# Nanobody variants against a DUF1439 domain-containing protein

The target is a DUF1439 domain-containing protein from Pseudomonadota: MHRRSLLNHLTAACALASLPGLAQAQAQPRWTVPLEQLQERVAQRFPLRYPVQGMLDLTVHTPQLAALPAANRLSAAMAVDAAGQALRRAHSGQLVVEFALRYEPSDRTVRAHQLRLARLQFPTLQPAVVELLNVYGPALAQQSLMEVVLHQVKPQELALLDGLGLQPGPLVVTERGVTVEMVPAAPVRSPG

The starting nanobody, numbered sequentially along its chain, is: QVQLQESGGGLVQPGGSLRLSCAASGFTFSRMDMYWVRQAPEKGLEWVSTIDPSGSETYYKDSVKGRFTVSRDNAKNTLYLQMNSLKPEDAAQYYCATSNEDYIFGPYRGQGTQVTVSS

Predicted complex (target, then binder):
Amino acid sequence: MHRRSLLNHLTAACALASLPGLAQAQAQPRWTVPLEQLQERVAQRFPLRYPVQGMLDLTVHTPQLAALPAANRLSAAMAVDAAGQALRRAHSGQLVVEFALRYEPSDRTVRAHQLRLARLQFPTLQPAVVELLNVYGPALAQQSLMEVVLHQVKPQELALLDGLGLQPGPLVVTERGVTVEMVPAAPVRSPG
Amino acid sequence: QVQLQESGGGLVQPGGSLRLSCAASGFTFSRMDMYWVRQAPEKGLEWVSTIDPSGSETYYKDSVKGRFTVSRDNAKNTLYLQMNSLKPEDAAQYYCATSNEDYIFGPYRGQGTQVTVSS
């Protein structure tokens, strides 16, 4: 192996490493929604009632959101009350769900998807009743197929982005909240 | 209620400098991304710059990179845009913008400040 051949190989590697400027030239604006703002938006939809087989009613109260950045997910911890004809009194418990976020461009919605039940506890209910809630509650049992619309994006919210020729792209969960990276949209041509 | 007031615009010669300010109130300024956008006659809105809540991450449109510097003072609830080496194509109405609790993706913007570049 000749010394000149090795030097040419190292020179080529250095030249390839010196092209990072193209990545910077493609920078796009991004948008962070603070977790507190998202918390307040979601809270407007509570309390929710879920009837279970006509025997029980679950009332789910305002969630406490937390960020899970390593998993790119949020968690929602909620107080829940169970009451109904099958129970002599109301029972209090806890519900924790985890979910990912996505933006749906076709109807301009932000959705929770891939919901998973992380905890369901009722200290004063029999375990068999808790298992029944898990099997027959559609909101609890079909987490991988259920999407929940969290926010309908209004035309006014997109006015600046539309003027810039951008639309929302990937949603990334961070410690601060949800970062939205913007991506190009199809251009809209105005008649002059 | 979100309020944004831009100032610091004016007439400057090509190659000159201006510093724009944006006074903010009615929201937690230190938690929000802030933006500069501009609109020239017969052009649409154009994104200029973005700065994160801490001020540590800044982003620029390619045509202003190296000439414009965005900064913020969270103690004063104020956003700045230092514009150097101004060109005629930089002449526009400049707006600061941020989101608010009613509009997650749609920024609220002020009334703007005019920058004119002519000799």

All structures and outcomes here are computed predictions, not laboratory measurements.

## Candidate 1

Does the D33L, P53D, Y103H variant show enhanced predicted affinity over the starting design?

No, it is diminished. The mutations touch all three binding loops, but neither design settles into a reliable pose, so contacts cannot explain the result.

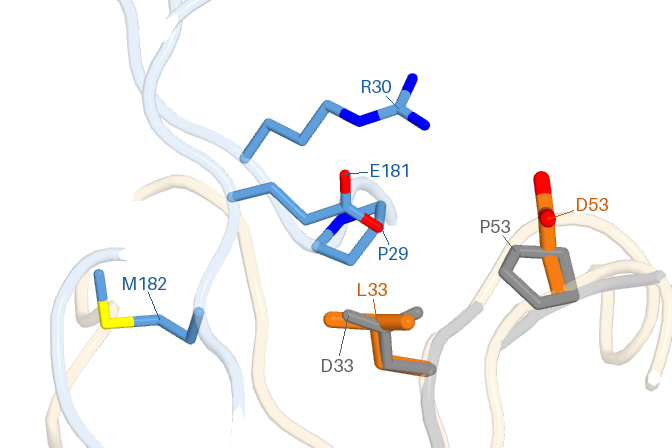
D33L and P53D near target P29, R30, E181 and M182, with the old binder laid onto the new pose (old side chains gray, new orange, target blue). These views use one predicted model apiece and draw its polar contacts as dashes; the discussion ignores those that don't recur across predictions.

## Candidate 2

Are Y35W and D102E bad news for predicted binding?

No, it rises sharply. In CDR1, W35 lies against target P29, R30, W31, L161, L164 and M182 and hydrogen-bonds to the target R30 backbone. In CDR3, the E102 backbone bonds to target R41. The larger indole ring plausibly anchors a previously uncertain pose on this mostly hydrophobic patch, though neither mutation is tested alone. Both are carried forward.

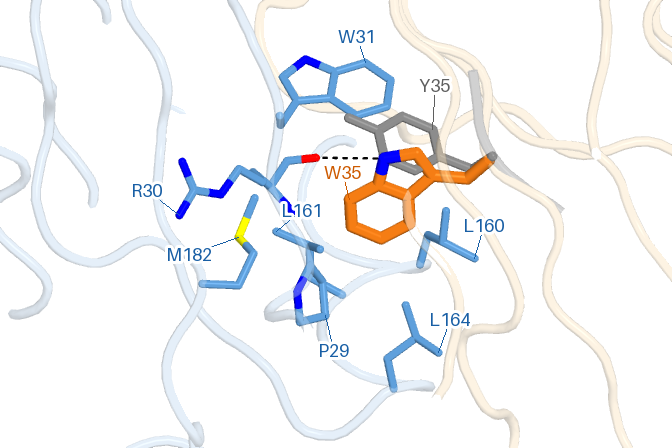
Y35W among target P29, R30, W31, L161, L164 and M182.

## Candidate 3

Do M32L, N100S and P107Q weaken or strengthen the modelled association?

They do neither appreciably and are not kept. L32 gains contact with target P34, while S100, like the asparagine, only grazes target Q37. Q107 gives up proline's packing against target E157. Small gains and losses may cancel.

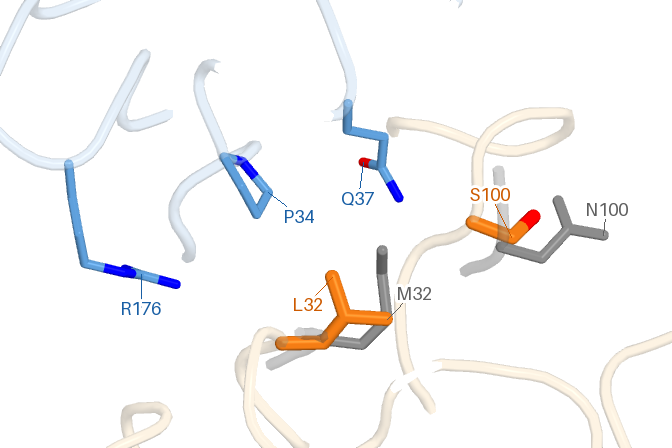
M32L and N100S with target P34, Q37 and R176.

## Candidate 4

Do T98M and Y103W enhance predicted affinity over the best design so far?

No, it is greatly diminished. Binder Y103 rests on target Q156 and E157 and hydrogen-bonds to target Q156 and Q37. W103 loses those bonds and lies against target L38, R41 and V110 instead, perhaps because its ring fits the old site poorly. Binder position 98 hardly reaches the target either way.

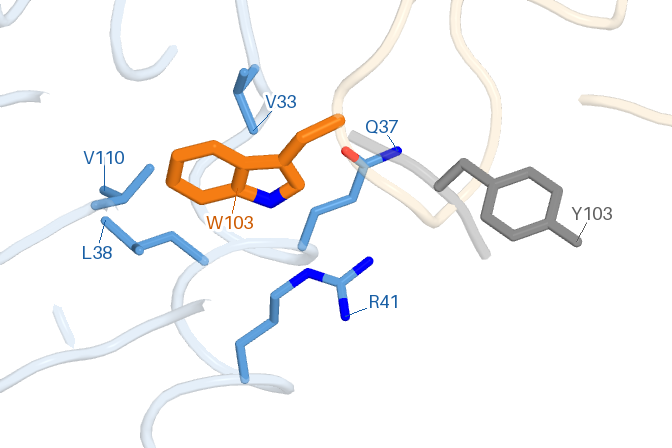
Y103W near target L38, R41 and V110, with the old binder laid onto the new pose.

## Candidate 5

Are D52L, S99F and Y103E bad news for binding in the model?

Yes, it suffers. F99 adds packing against target L160 and L161, but E103 loses tyrosine's hydrogen bonds and puts a negative charge beside target E157, which probably repels it. Binder position 52 stays peripheral.

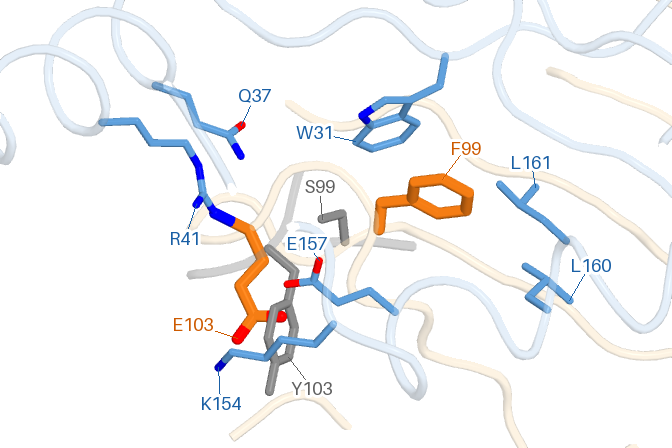
Y103E and S99F with target W31, E157, L160 and L161.

## Candidate 6

Do D33E, E101N and E102D weaken or strengthen the predicted association?

They weaken it. The longer E33 keeps aspartate's hydrogen bond to the target T32 backbone but no longer packs against that residue. Binder N101 and D102 both bond to target R41 through their backbones. These modest shifts do not clearly explain the decline.

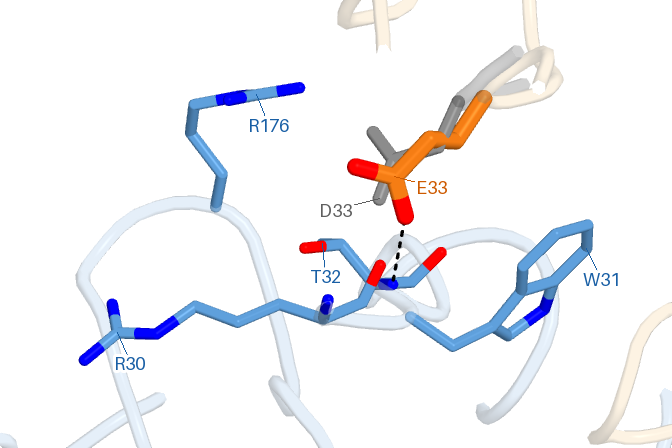
D33E with target R30, W31, T32 and R176.

## Candidate 7

Does the D33M, W35F, F105I variant show enhanced predicted affinity?

No, it is greatly diminished, and no dependable pose remains. Methionine and phenylalanine cannot reproduce the side-chain hydrogen bonds of binder D33 and W35. Isoleucine replaces a ring that lay against target V153, P168, V180 and M182. Any of these changes could contribute.

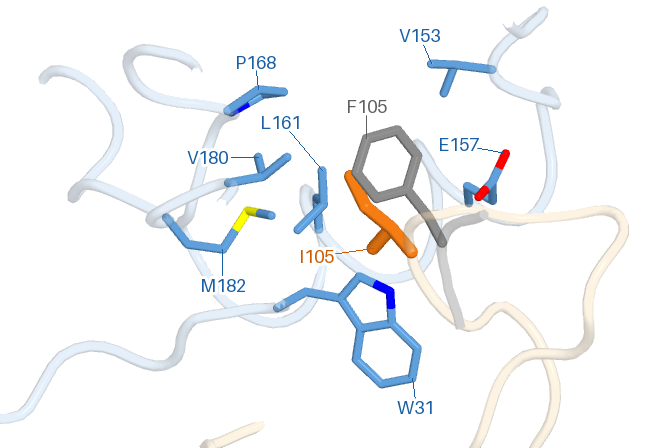
F105I with target V153, P168, V180 and M182.

## Candidate 8

Are Y59T, E102D and P107L bad news for predicted binding?

No, it rises, and all three are carried forward. Where proline rested on target E157, L107 packs against target W31 and L160 and makes a backbone-to-backbone hydrogen bond with target E157. Leucine offers a longer hydrophobic side chain and the amide hydrogen that proline lacks, a plausible but unisolated source of the gain. Binder position 59 has no persistent contact before or after, and D102 loses the bond to target R41.

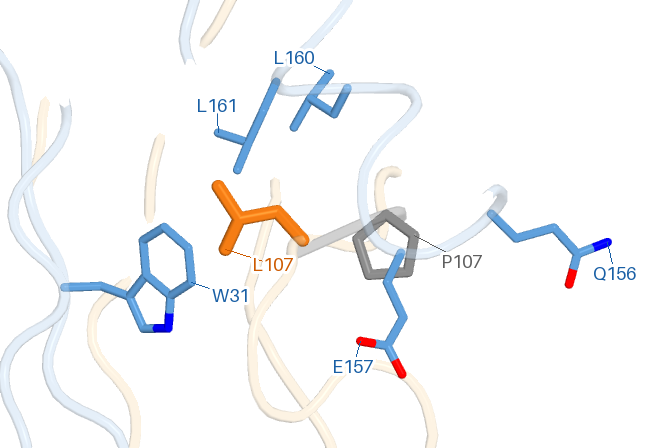
P107L with target W31, Q156, E157, L160 and L161.

## Candidate 9

Do S99V, N100F and F105M weaken or strengthen the modelled association?

They weaken it. V99 and F100 preserve the contacts with target W31 and Q37. Binder F105 sits among target V33, L38, V110, H151 and V180, whereas M105 leaves target V33, L38 and H151 for V153 and P168. A rigid ring may fill this pocket better than a flexible chain.

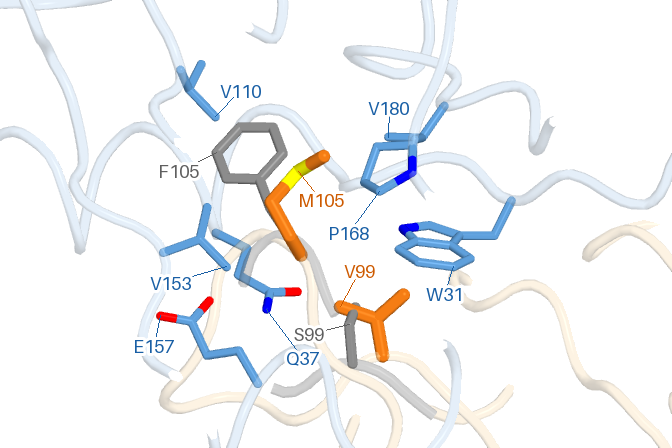
F105M and S99V with target W31, V110, V153, P168 and V180.

## Candidate 10

Do M32Y and W35Y enhance predicted affinity over the best design so far?

No, it is diminished. Y32 keeps contact with target P34 and adds a hydrogen bond to target Q37. Y35 adds one to the target W31 backbone but misses target L161 and L164. The extra bonds apparently do not repay the lost hydrophobic packing.

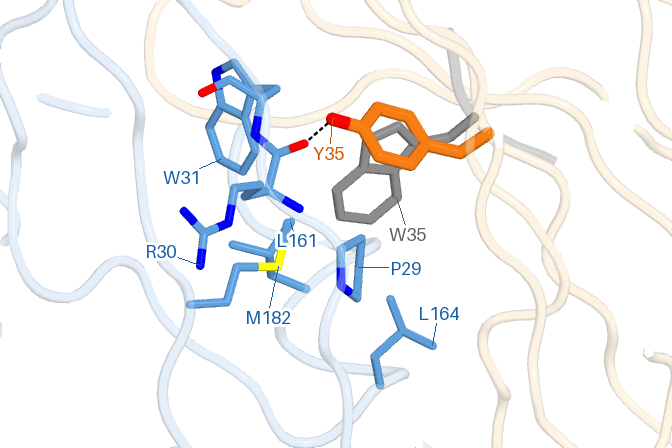
W35Y with target P29, R30, W31, L161 and L164.

## Candidate 11

Are D102E, I104L and L107Y bad news for computed binding?

Yes, it suffers. E102 regains the backbone bond to target R41, and L104 keeps isoleucine's contacts while adding target L38 and E157. Y107, however, loses leucine's packing against target W31 and its bond to target E157, so the bulky ring may fit poorly.

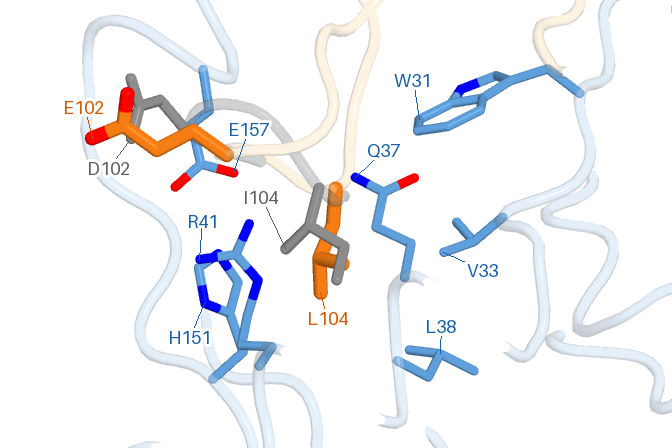
I104L and D102E with target V33, Q37, L38, R41 and H151.

## Candidate 12

Do M32F and N100S weaken or strengthen the predicted association?

It stays about the same, and neither is kept. F32 retains contact with target P34 and also reaches target Q37, while S100 loses its backbone bond to that glutamine. Both positions seem fairly tolerant, as in candidate 3.

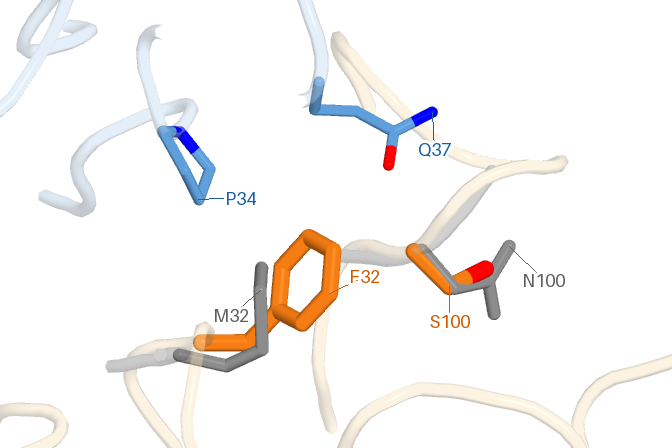
M32F and N100S with target P34 and Q37.

## Candidate 13

Does the T50R, P53E, S99W variant show enhanced predicted affinity?

No, it is greatly diminished. R50 gains a hydrogen bond to the target R30 backbone, and E53 a salt bridge to target R176. Yet W99 contacts only target W31, as serine does, and binder R31, M32 and D33 each lose an interaction. The added bulk may displace CDR1.

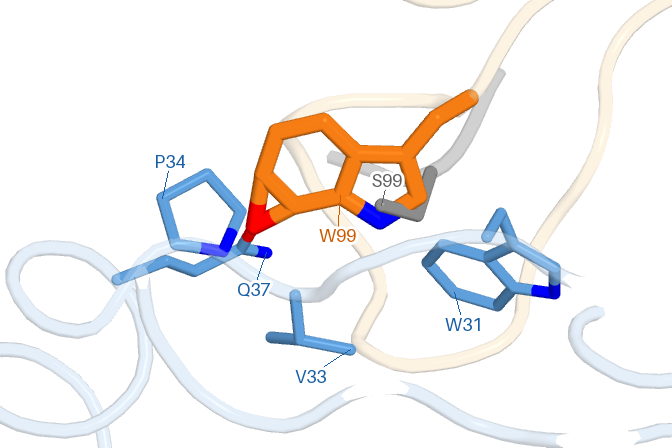
S99W with target W31, V33, P34 and Q37.

## Candidate 14

Are D33R and G106P bad news for predicted binding?

Yes, it suffers badly, and the pose becomes uncertain. Binder D33 bonds to the target T32 backbone and pairs with target R176, which arginine would probably repel. Proline may also distort CDR3 between binder F105 and L107.

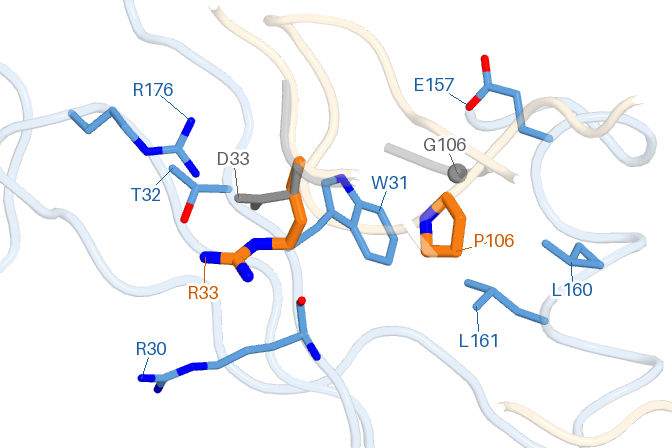
D33R and G106P near target W31, T32, E157 and R176, with the variant laid onto the earlier pose.

## Candidate 15

Do D33Q, A97I and E101D weaken or strengthen the modelled association?

They weaken it. Neutral Q33 still bonds to the target backbone but loses the salt bridge to target R176. That loss, with others in CDR1, may outweigh I97's new packing against target L160 and D101's escape from the like charge of target E40.

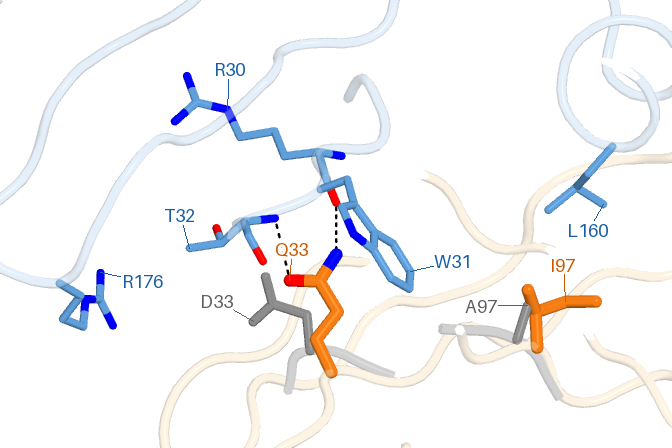
D33Q and A97I with target R30, W31, T32, L160 and R176.

## Candidate 16

Do W35D and P53E enhance predicted affinity over the best design so far?

No, it is diminished. Small, charged D35 only brushes target P29, R30 and W31, abandoning tryptophan's broad packing. The salt bridge from binder E53 to target R176 apparently cannot compensate.

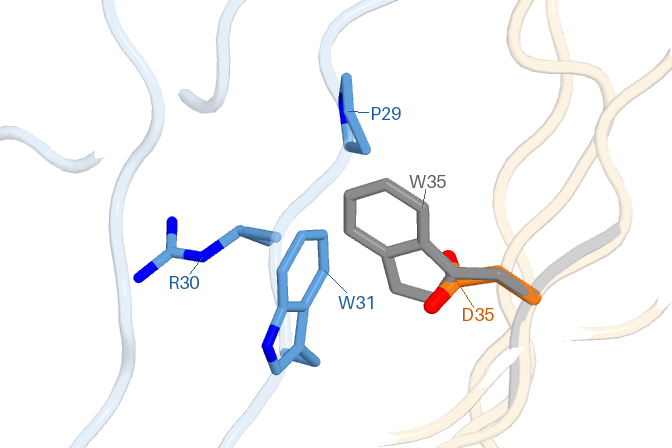
W35D near target P29, R30 and W31, with the old binder laid onto the new pose.

## Candidate 17

Are T50Y, E101L and Y103N bad news for predicted binding?

Yes, it falls steeply. Y50 gains packing against target R30, L101 loses the backbone bond to target R41, and N103 trades target Q156 for H151 while bonding to target E157. Binder F105 also leaves target V33. CDR3 may be reseated, but the contacts do not explain so large a drop.

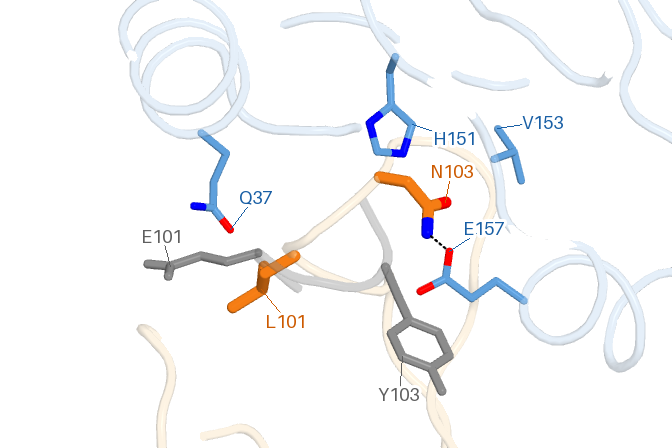
Y103N and E101L near target Q37, H151 and E157, with the old binder laid onto the new pose.

## Candidate 18

Do Y103D and L107P weaken or strengthen the predicted association?

They weaken it. D103 places an acid beside target E157, echoing candidate 5. P107 forfeits leucine's backbone bond and its packing against target W31 and L160. Both probably contribute.

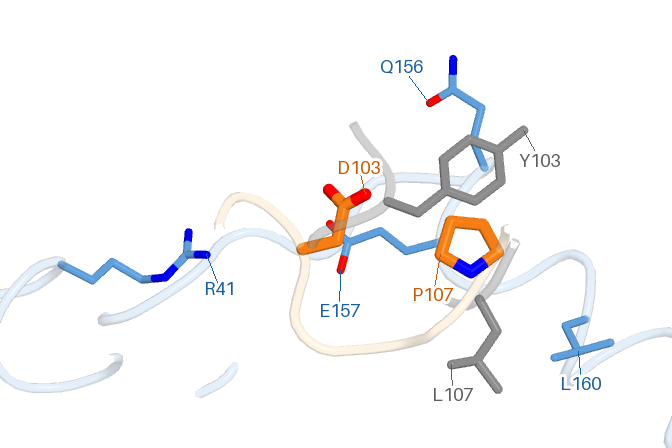
L107P and Y103D near target Q156, E157 and L160, with the old binder laid onto the new pose.

## What the predictions favor

Candidate 8 is the best design overall. It differs from the start by Y35W, Y59T and P107L and ranks far above it, with a moderately confident predicted interface.

Its sequence is: QVQLQESGGGLVQPGGSLRLSCAASGFTFSRMDMWWVRQAPEKGLEWVSTIDPSGSETTYKDSVKGRFTVSRDNAKNTLYLQMNSLKPEDAAQYYCATSNEDYIFGLYRGQGTQVTVSS

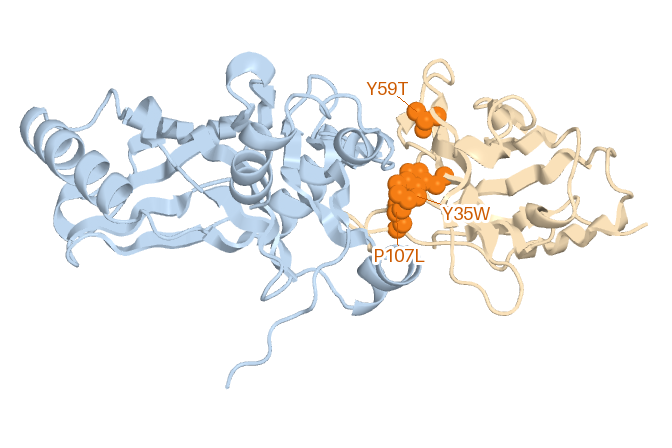
The final complex, with the target pale blue, the binder pale orange and side chains that differ from the start as orange spheres.

Because mutations always come in groups, preferences at single positions are inferred. The predictions favor a hydrophobic core on the binder: W35 spanning target P29 to W31 and target L161 and L164, I104 and aromatic F105 against target V33 and H151, and L107 against target W31 and L160 with its backbone bonded to target E157. Around this core they favor a short acid at binder position 33 for target T32 and R176, tyrosine at 103 for target Q156 and E157, and a small residue at 99. Binder positions 32 and 100 allow some variation.

The predictions disfavor binders with a smaller residue at 35, a neutral or positive one at 33, an acid at 103, added bulk at 50 and 99, or proline at 106 or 107. They also favor keeping the core's packing over trading it for extra hydrogen bonds or salt bridges.